Designing a minibinder against methylmalonyl-CoA epimerase

A tryptophan in a surface loop is the most distinctive residue of this site on bacterial methylmalonyl-CoA epimerase. Around it lie further loops, several strands and a stretch of helix, all facing a helical binder of 88 residues. Every structure and outcome here is a computed prediction, and none comes from an experiment.

Target sequence: MIKKLEHVGVLVKDFESSVMRFEKTLGLKLADIESVDVQGVTNKVAFFPIGDTEIELIYTTATTGLVADYIRERGEGIHHLAFEVTDIDKYYEELKERGVKFLWDGVVPGSRGTRVFFFAPEEFNGVYVEILEKYD

Starting binder sequence: NDKKKKDRQVRKMVRSMIKEFLKQMKKKGLKKLDDKTVKKIANFLENEMMSVYKYKRKKNGKLSKKELKEFAIKVMAQAFSQFLILLA

Predicted structure:
Amino acid sequence: MIKKLEHVGVLVKDFESSVMRFEKTLGLKLADIESVDVQGVTNKVAFFPIGDTEIELIYTTATTGLVADYIRERGEGIHHLAFEVTDIDKYYEELKERGVKFLWDGVVPGSRGTRVFFFAPEEFNGVYVEILEKYD
Amino acid sequence: NDKKKKDRQVRKMVRSMIKEFLKQMKKKGLKKLDDKTVKKIANFLENEMMSVYKYKRKKNGKLSKKELKEFAIKVMAQAFSQFLILLA
Repeated sequence: MIKKLEHVGVLVKDFESSVMRFEKTLGLKLADIESVDVQGVTNKVAFFPIGDTEIELIYTTATTGLVADYIRERGEGIHHLAFEVTDIDKYYEELKERGVKFLWDGVVPGSRGTRVFFFAPEEFNGVYVEILEKYD
Repeated sequence: NDKKKKDRQVRKMVRSMIKEFLKQMKKKGLKKLDDKTVKKIANFLENEMMSVYKYKRKKNGKLSKKELKEFAIKVMAQAFSQFLILLA
């Protein structure tokens, strides 16, 4: 069912210096940066592939909301673990029938050809867990 | 039971604002999403905005109608942007 740990999301407060440290000090290859602006709120994600897994460095200028609250309350660091599955719709429905709680209802499109859902953090001791399936 | 009535009024205003916001986003990328997925996004945004509203109300007390509208406008962009982060 779970195929692999597909990526780890890491929240950072200073995007440029954090990207430099992961690239220069750890020697990771920066594959891409995505930047999105929603009415003055800027998100940036840097992608560092490592074998079959990936590190995502995540930055936002948001001051309220789920991620902004996470940074305020818990600080920088690992935010979520993402696992790849086969047949994400079946996986989701079986969990839902068992009464598992989710961050939102249903499977939605993610970036870069994925479909995703998140568990509610209370399901995993406050750890955000993402499930995805790739569609190429 | 003024608190429950106020929450229903705020939720109705928030729903209306989310519908208009998603209409405006449709021309940028939401065209690729079916109506079922758009509804899931709207429900997520509503829940996030109501959660922030309830926190603000407890911290700052009652908000005027003008303040509620200004609050909702301010928060919606942030809630949507953070939904997009989680999809990355």

All changes are made in the binder. Each trial builds on the running best, initially the starting design, and is compared with it.

Trial 1. What happens when T37L and E48R in helix 2 are combined with F83Q and A88I near the C-terminus? Prediction: The variant is expected to be a weaker binder. Beforehand, T37 rests against the target's V108 and P109, E48 against L66 and F83 against W104, while A88 only grazes the surface. The variant cannot be placed reliably. Taking an aromatic ring away from W104 may hurt, but no change is tested separately.

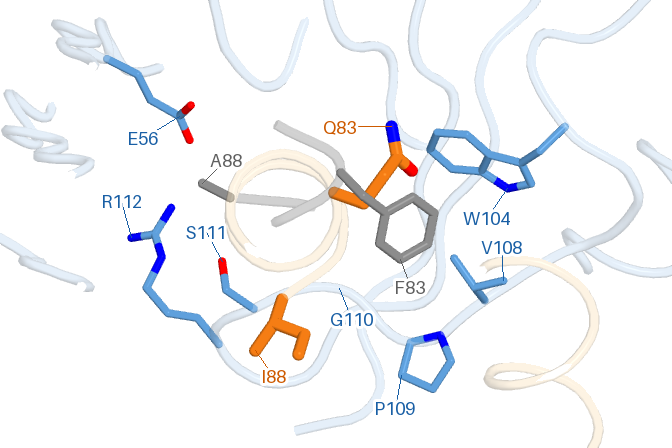
A88I and F83Q, laid onto the earlier design's pose near target E56, W104 and V108 to R112, with old side chains gray, new ones orange and target residues blue. Each close-up shows one of several predicted models, with close polar atoms joined by dashes; a bond that most other predictions lack is treated as absent in the text.

Trial 2. How does K40H, in helix 2, fare? Prediction: Predicted binding is essentially unchanged, and the starting design stays. Lysine lies along the target's G106 and V108 and hydrogen-bonds to the V107 backbone. Histidine keeps V108 and bonds to the D105 backbone instead, apparently an even trade.

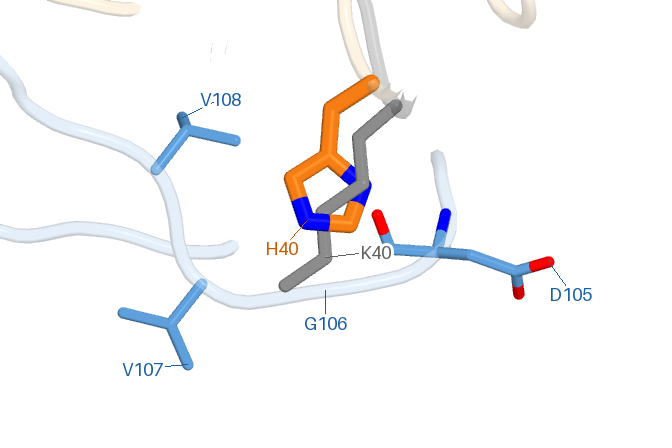
K40H beside target D105, G106, V107 and V108.

Trial 3. What does Q78V do in helix 3? Prediction: It is predicted to diminish binding. Glutamine touches the target's A62 and hydrogen-bonds to both backbone and side chains of T63 and T64. Valine's side chain can form no such bonds, which may be why the model finds no dependable arrangement for the complex.

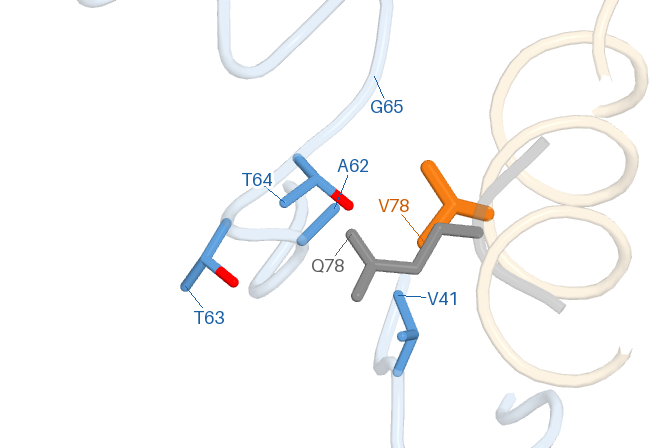
Q78V with target V41 and the loop from A62 to G65.

Trial 4. What follows from making K40R, Q78R, Q82H and L87K together? Prediction: The variant comes out behind in the prediction. Besides altering positions 40 and 78, it removes Q82, which hydrogen-bonds to the target backbone at T64 and L66 to A68, and puts a charge where L87 meets W104. Its placement is uncertain, so the cost cannot be traced to any one change.

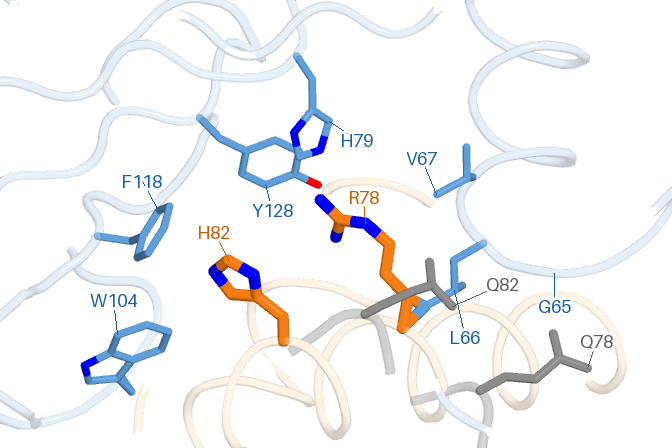
Q82H and Q78R, shown with target G65 to V67, H79, W104, F118 and Y128.

Trial 5. What is the effect of A77D, in helix 3? Prediction: This change is expected to reduce affinity. Alanine only brushes the target's V38 and Q39, yet aspartate leaves the binder without a reliable position. A plausible reason is that a carboxylate beside V38 sheds water without finding a partner.

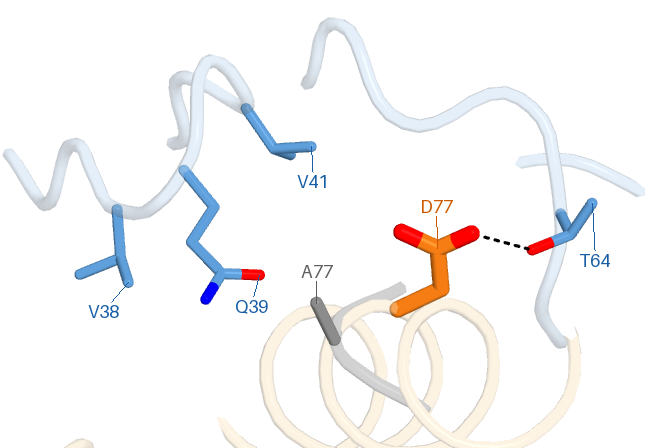
A77D near target V38, Q39, V41 and T64.

Trial 6. How do A77N, F80D, F83I and A88D work out as a set? Prediction: Predicted binding is reduced, leaving the starting design as the running best. The set removes the rings that F80 and F83 lay against the target's V38 and W104, and adds acidic side chains. Either could be costly on a nonpolar surface, but the modelled complex is too uncertain to tell.

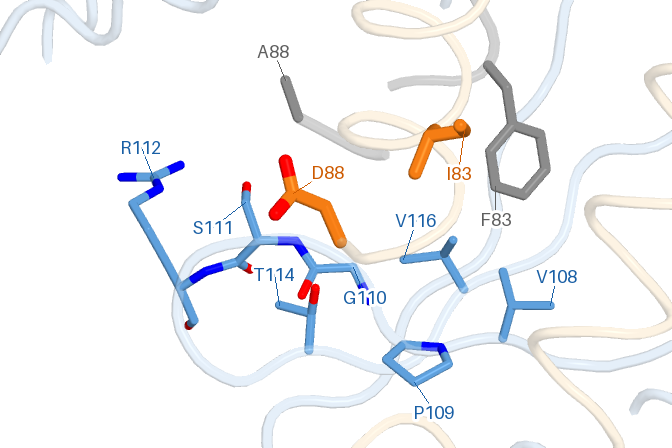
A88D and F83I, laid onto the earlier design's pose by target V108 to R112, T114 and V116.

Trial 7. What does K40I do in helix 2? Prediction: It is predicted to boost binding greatly and becomes the running best. Isoleucine gives up lysine's hydrogen bond to the target's V107, keeps G106 and V108, and adds contact with W104 and D105. Elsewhere, the binder's F21 loses touch with V38. Since histidine's alternative hydrogen bond brings no gain, this spot seems to reward nonpolar contact that reaches the tryptophan.

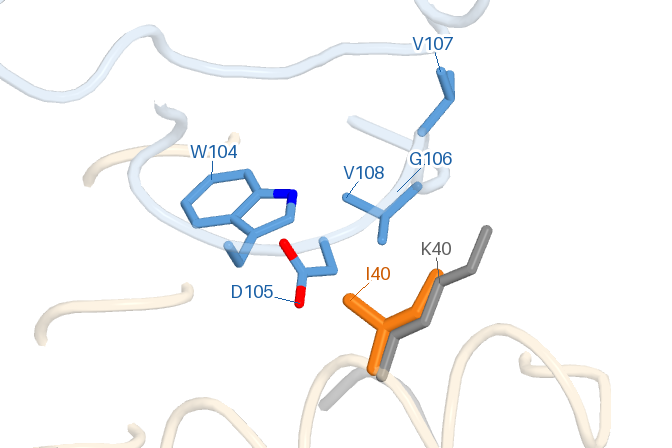
K40I against the target loop from W104 to V108.

Trial 8. What comes of Q78N, F80M, Q82D and L86M, all in helix 3? Prediction: The variant is expected to be a stronger binder, and all four changes carry forward. Where leucine meets only the target's W104 and F118, the longer, flexible M86 also reaches L66, H79, L103 and Y128. N78 keeps a hydrogen bond to the T63 backbone and D82 keeps those to L66 and V67, though each bonds less widely than the glutamine it replaces. M80 stays on V38. The binder's F21 and A77 now touch V38 too, and V52 meets T64, while S81 slips from V38 and V41. Better pocket filling by M86 is a possible cause, but it is not isolated.

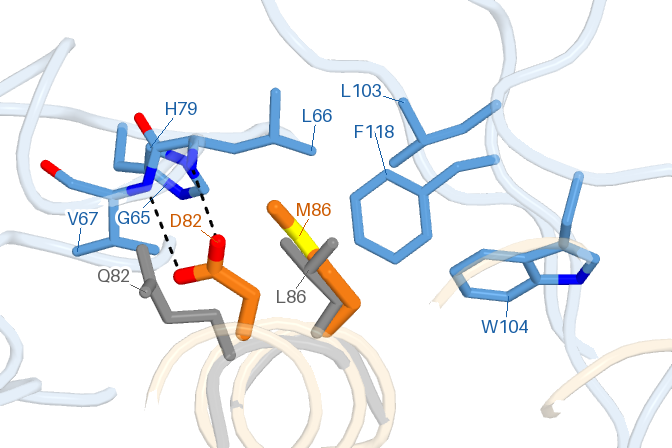
Q82D and L86M among target G65 to V67, H79, L103, W104 and F118.

Trial 9. How does the binder respond to N78H, L84G, M86L and A88L at its C-terminal end? Prediction: It falls far behind in the prediction. The changes remove the amide bonded to the target's T63, undo the methionine in the pocket, and enlarge A88 next to V45. Glycine at 84, where leucine skims V36 and V38, may also loosen the helix. With no trustworthy model of the complex, these explanations remain open.

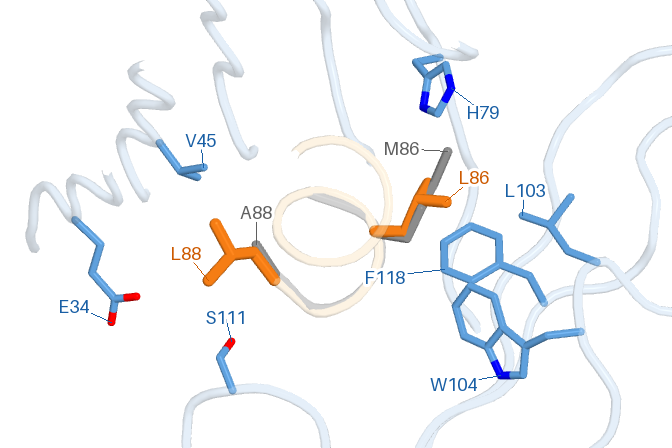
M86L and A88L with target E34, V45, H79, L103, W104, S111 and F118.

Trial 10. What happens with K31Y in a loop, plus V75A and L87I in helix 3? Prediction: Predicted binding is improved, and this becomes the running best. Y31 hydrogen-bonds to the backbone of the target's P109, whereas lysine has no lasting contact. I87 retains leucine's contacts with W104 and G110 and its main-chain bonds to S111, and adds V116. A75 gives up a faint touch on T64, and the binder's E48 loses a hydrogen bond to L66. Either Y31 or I87 could account for the gain.

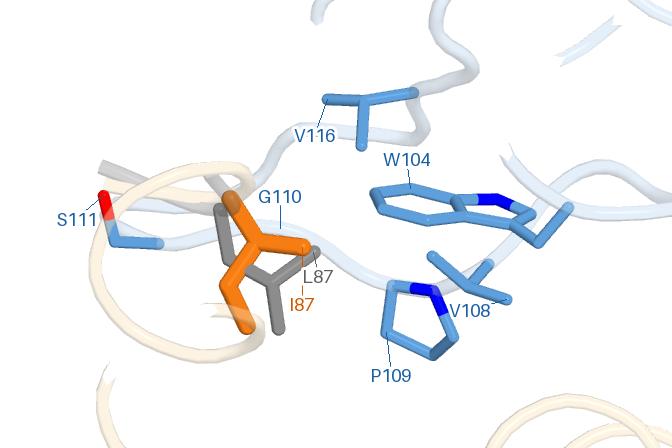
L87I beside target W104, V108 to S111 and V116.

Trial 11. What does N78L do in helix 3? Prediction: The variant is expected to be a much weaker binder. In the running best, N78 touches the target's A62 and T64 and hydrogen-bonds to the backbone of T63 and T64. Leucine, of similar size, keeps the touches but loses the bonds. The binder's F21 and V52 also lose contacts, while F44 and A77 gain some. Together with Q78V, this suggests that the threonine loop needs a hydrogen-bonding partner.

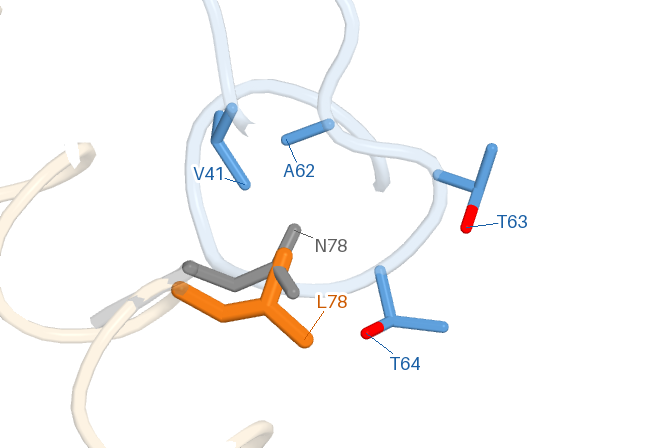
N78L facing target V41, A62, T63 and T64.

Trial 12. How does A77P, in helix 3, turn out? Prediction: It comes out about level in the prediction and is not kept. Proline extends alanine's contact with the target's V38 to Q39 and V41, and the binder's F44 picks up L103. Proline's strain on a helix may offset these additions. Unlike aspartate earlier, a small uncharged residue appears tolerable here.

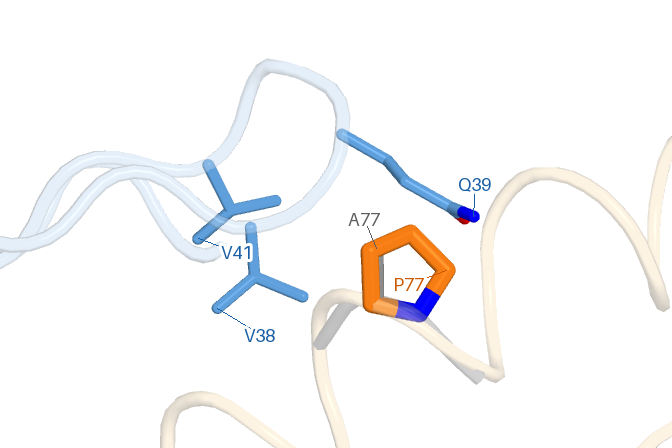
A77P next to target V38, Q39 and V41.

Trial 13. What results from F21Y in helix 1 with I73L, A77I and I87Q in helix 3? Prediction: The set is expected to reduce affinity sharply. Y21 only grazes the target's V38 and Q39, where phenylalanine sits firmly, and L73 loses a faint touch on Q39, although I77 adds Q39 and V41. Q87 bonds to the P109 and S111 backbone but abandons isoleucine's nonpolar contacts with W104, G110 and V116. The binder's N78 also loses its bond to T63, and M86 leaves L66. Lost nonpolar contact is a likely contributor, though no single change can be blamed.

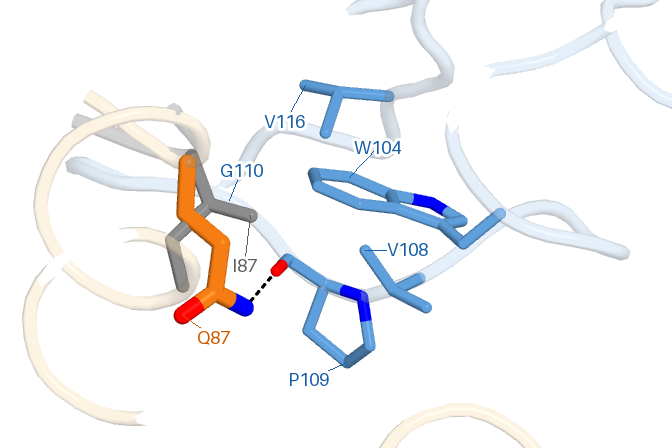
I87Q with target W104, V108 to G110 and V116.

Trial 14. What is the effect of A88S, at the C-terminus? Prediction: Predicted binding stays about the same, as does the running best. Serine, like alanine, lies just within reach of the target's H7, V45, E56, S111 and E130. Its hydroxyl finds no steady partner.

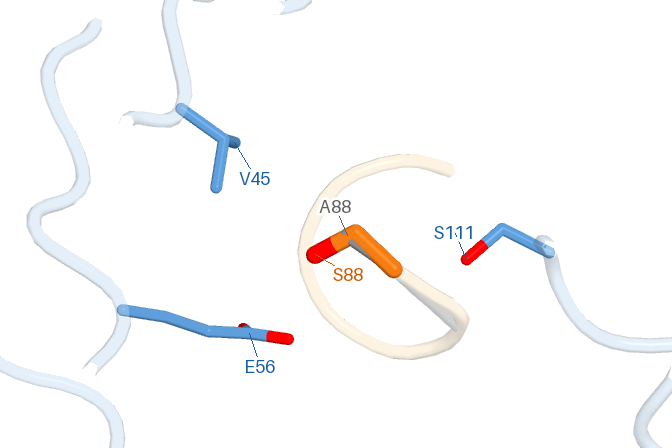
A88S near target V45, E56 and S111.

Trial 15. How do A77P, N78A, D82Q and A88Q fare together? Prediction: They are predicted to diminish binding. P77 again spreads onto the target's Q39 and V41, and Q88 gains hydrogen bonds to S111. However, A78 loses the bonds to T63 and T64, and Q82 keeps the bond to V67 but not to L66. The binder's I85 and M86 also part from V67 and L66, respectively. The result fits a need for hydrogen bonds at 78 without isolating it.

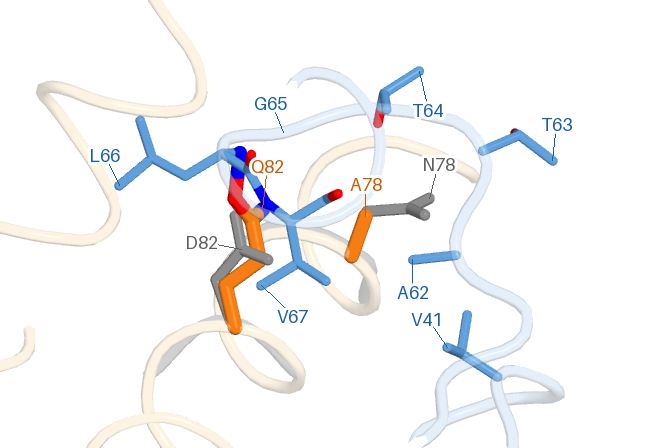
D82Q and N78A along target A62 to V67, with V41 also drawn.

Trial 16. What does F44V do in helix 2? Prediction: The variant comes out behind in the prediction. Phenylalanine spans the target's L66 and W104, whereas valine reaches only W104. The binder's E48 and M86 also lose L66, with M86 gaining V67, and I85 leaves T60. The large ring probably helps hold this nonpolar cluster together.

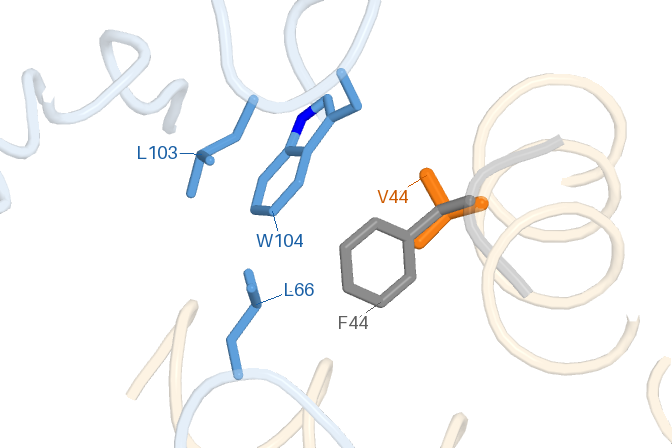
F44V with target L66, L103 and W104.

Trial 17. What follows from Y31R in a loop, with N78T and D82K in helix 3? Prediction: Predicted binding is greatly reduced. R31 loses the hydrogen bond to the target's P109, and T78 keeps A62 but no longer bonds to T63 or T64. K82 leaves G65, L66 and V67 and merely brushes Y128. Aspartate can accept hydrogen bonds from backbone NH groups at the start of that helix, which lysine's side chain cannot. The binder's F44 and E48 lose L66 while V52 and Y55 reach Y70, suggesting a shifted interface. Each change may contribute.

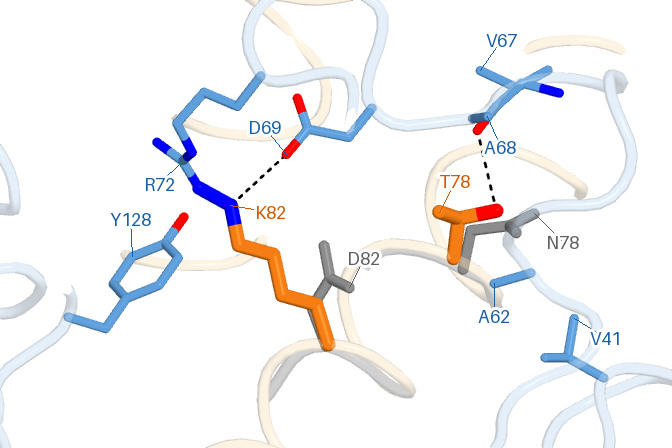
N78T and D82K, shown with target V41, A62, V67 to D69, R72 and Y128.

The best design overall comes from trial 10 and carries K31Y, K40I, V75A, Q78N, F80M, Q82D, L86M and L87I. It is expected to be a far stronger binder than the starting design, and its interface is modelled with confidence.

Final binder sequence: NDKKKKDRQVRKMVRSMIKEFLKQMKKKGLYKLDDKTVKIIANFLENEMMSVYKYKRKKNGKLSKKELKEFAIKAMANAMSDFLIMIA

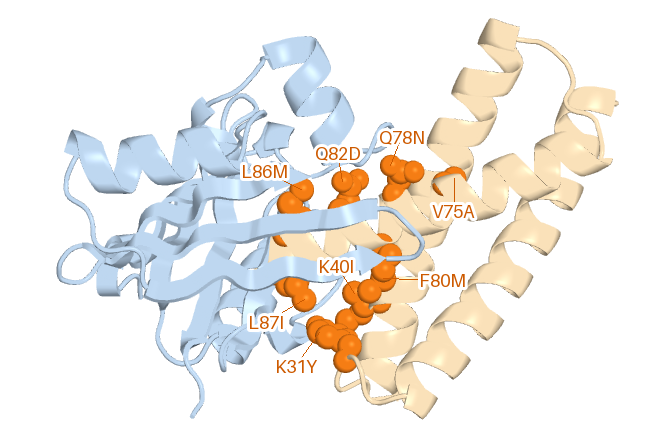
The whole final complex, with the target pale blue, the binder pale orange and side chains that differ from the start as orange spheres.

What does this target want from a binder? The predictions favor nonpolar side chains around its W104. Single changes support isoleucine at binder position 40 and a large ring at 44, bridging to L66. M86 in the pocket by F118 and Y128, and I87 by V116, belong to favored combinations. F83 adds to this cluster, I85 covers the target's I58 and V67, and F21, A77 and M80 cover V38.

The predictions also favor polar partners for the target's exposed backbone: an amide at binder position 78 for T63 and T64 and, less certainly, an acceptor such as aspartate at 82 for L66 and V67. Main-chain bonds from binder residue 87 to S111 persist, and tyrosine at 31 may help at P109.

They disfavor a nonpolar residue at 78, aspartate at 77 and shrinking F44 to valine. Lysine at 82 and polar side chains at 87 look unpromising, though they appear only in combinations. Alanine or serine serves at 88, and extra contacts alone do not ensure better predicted binding.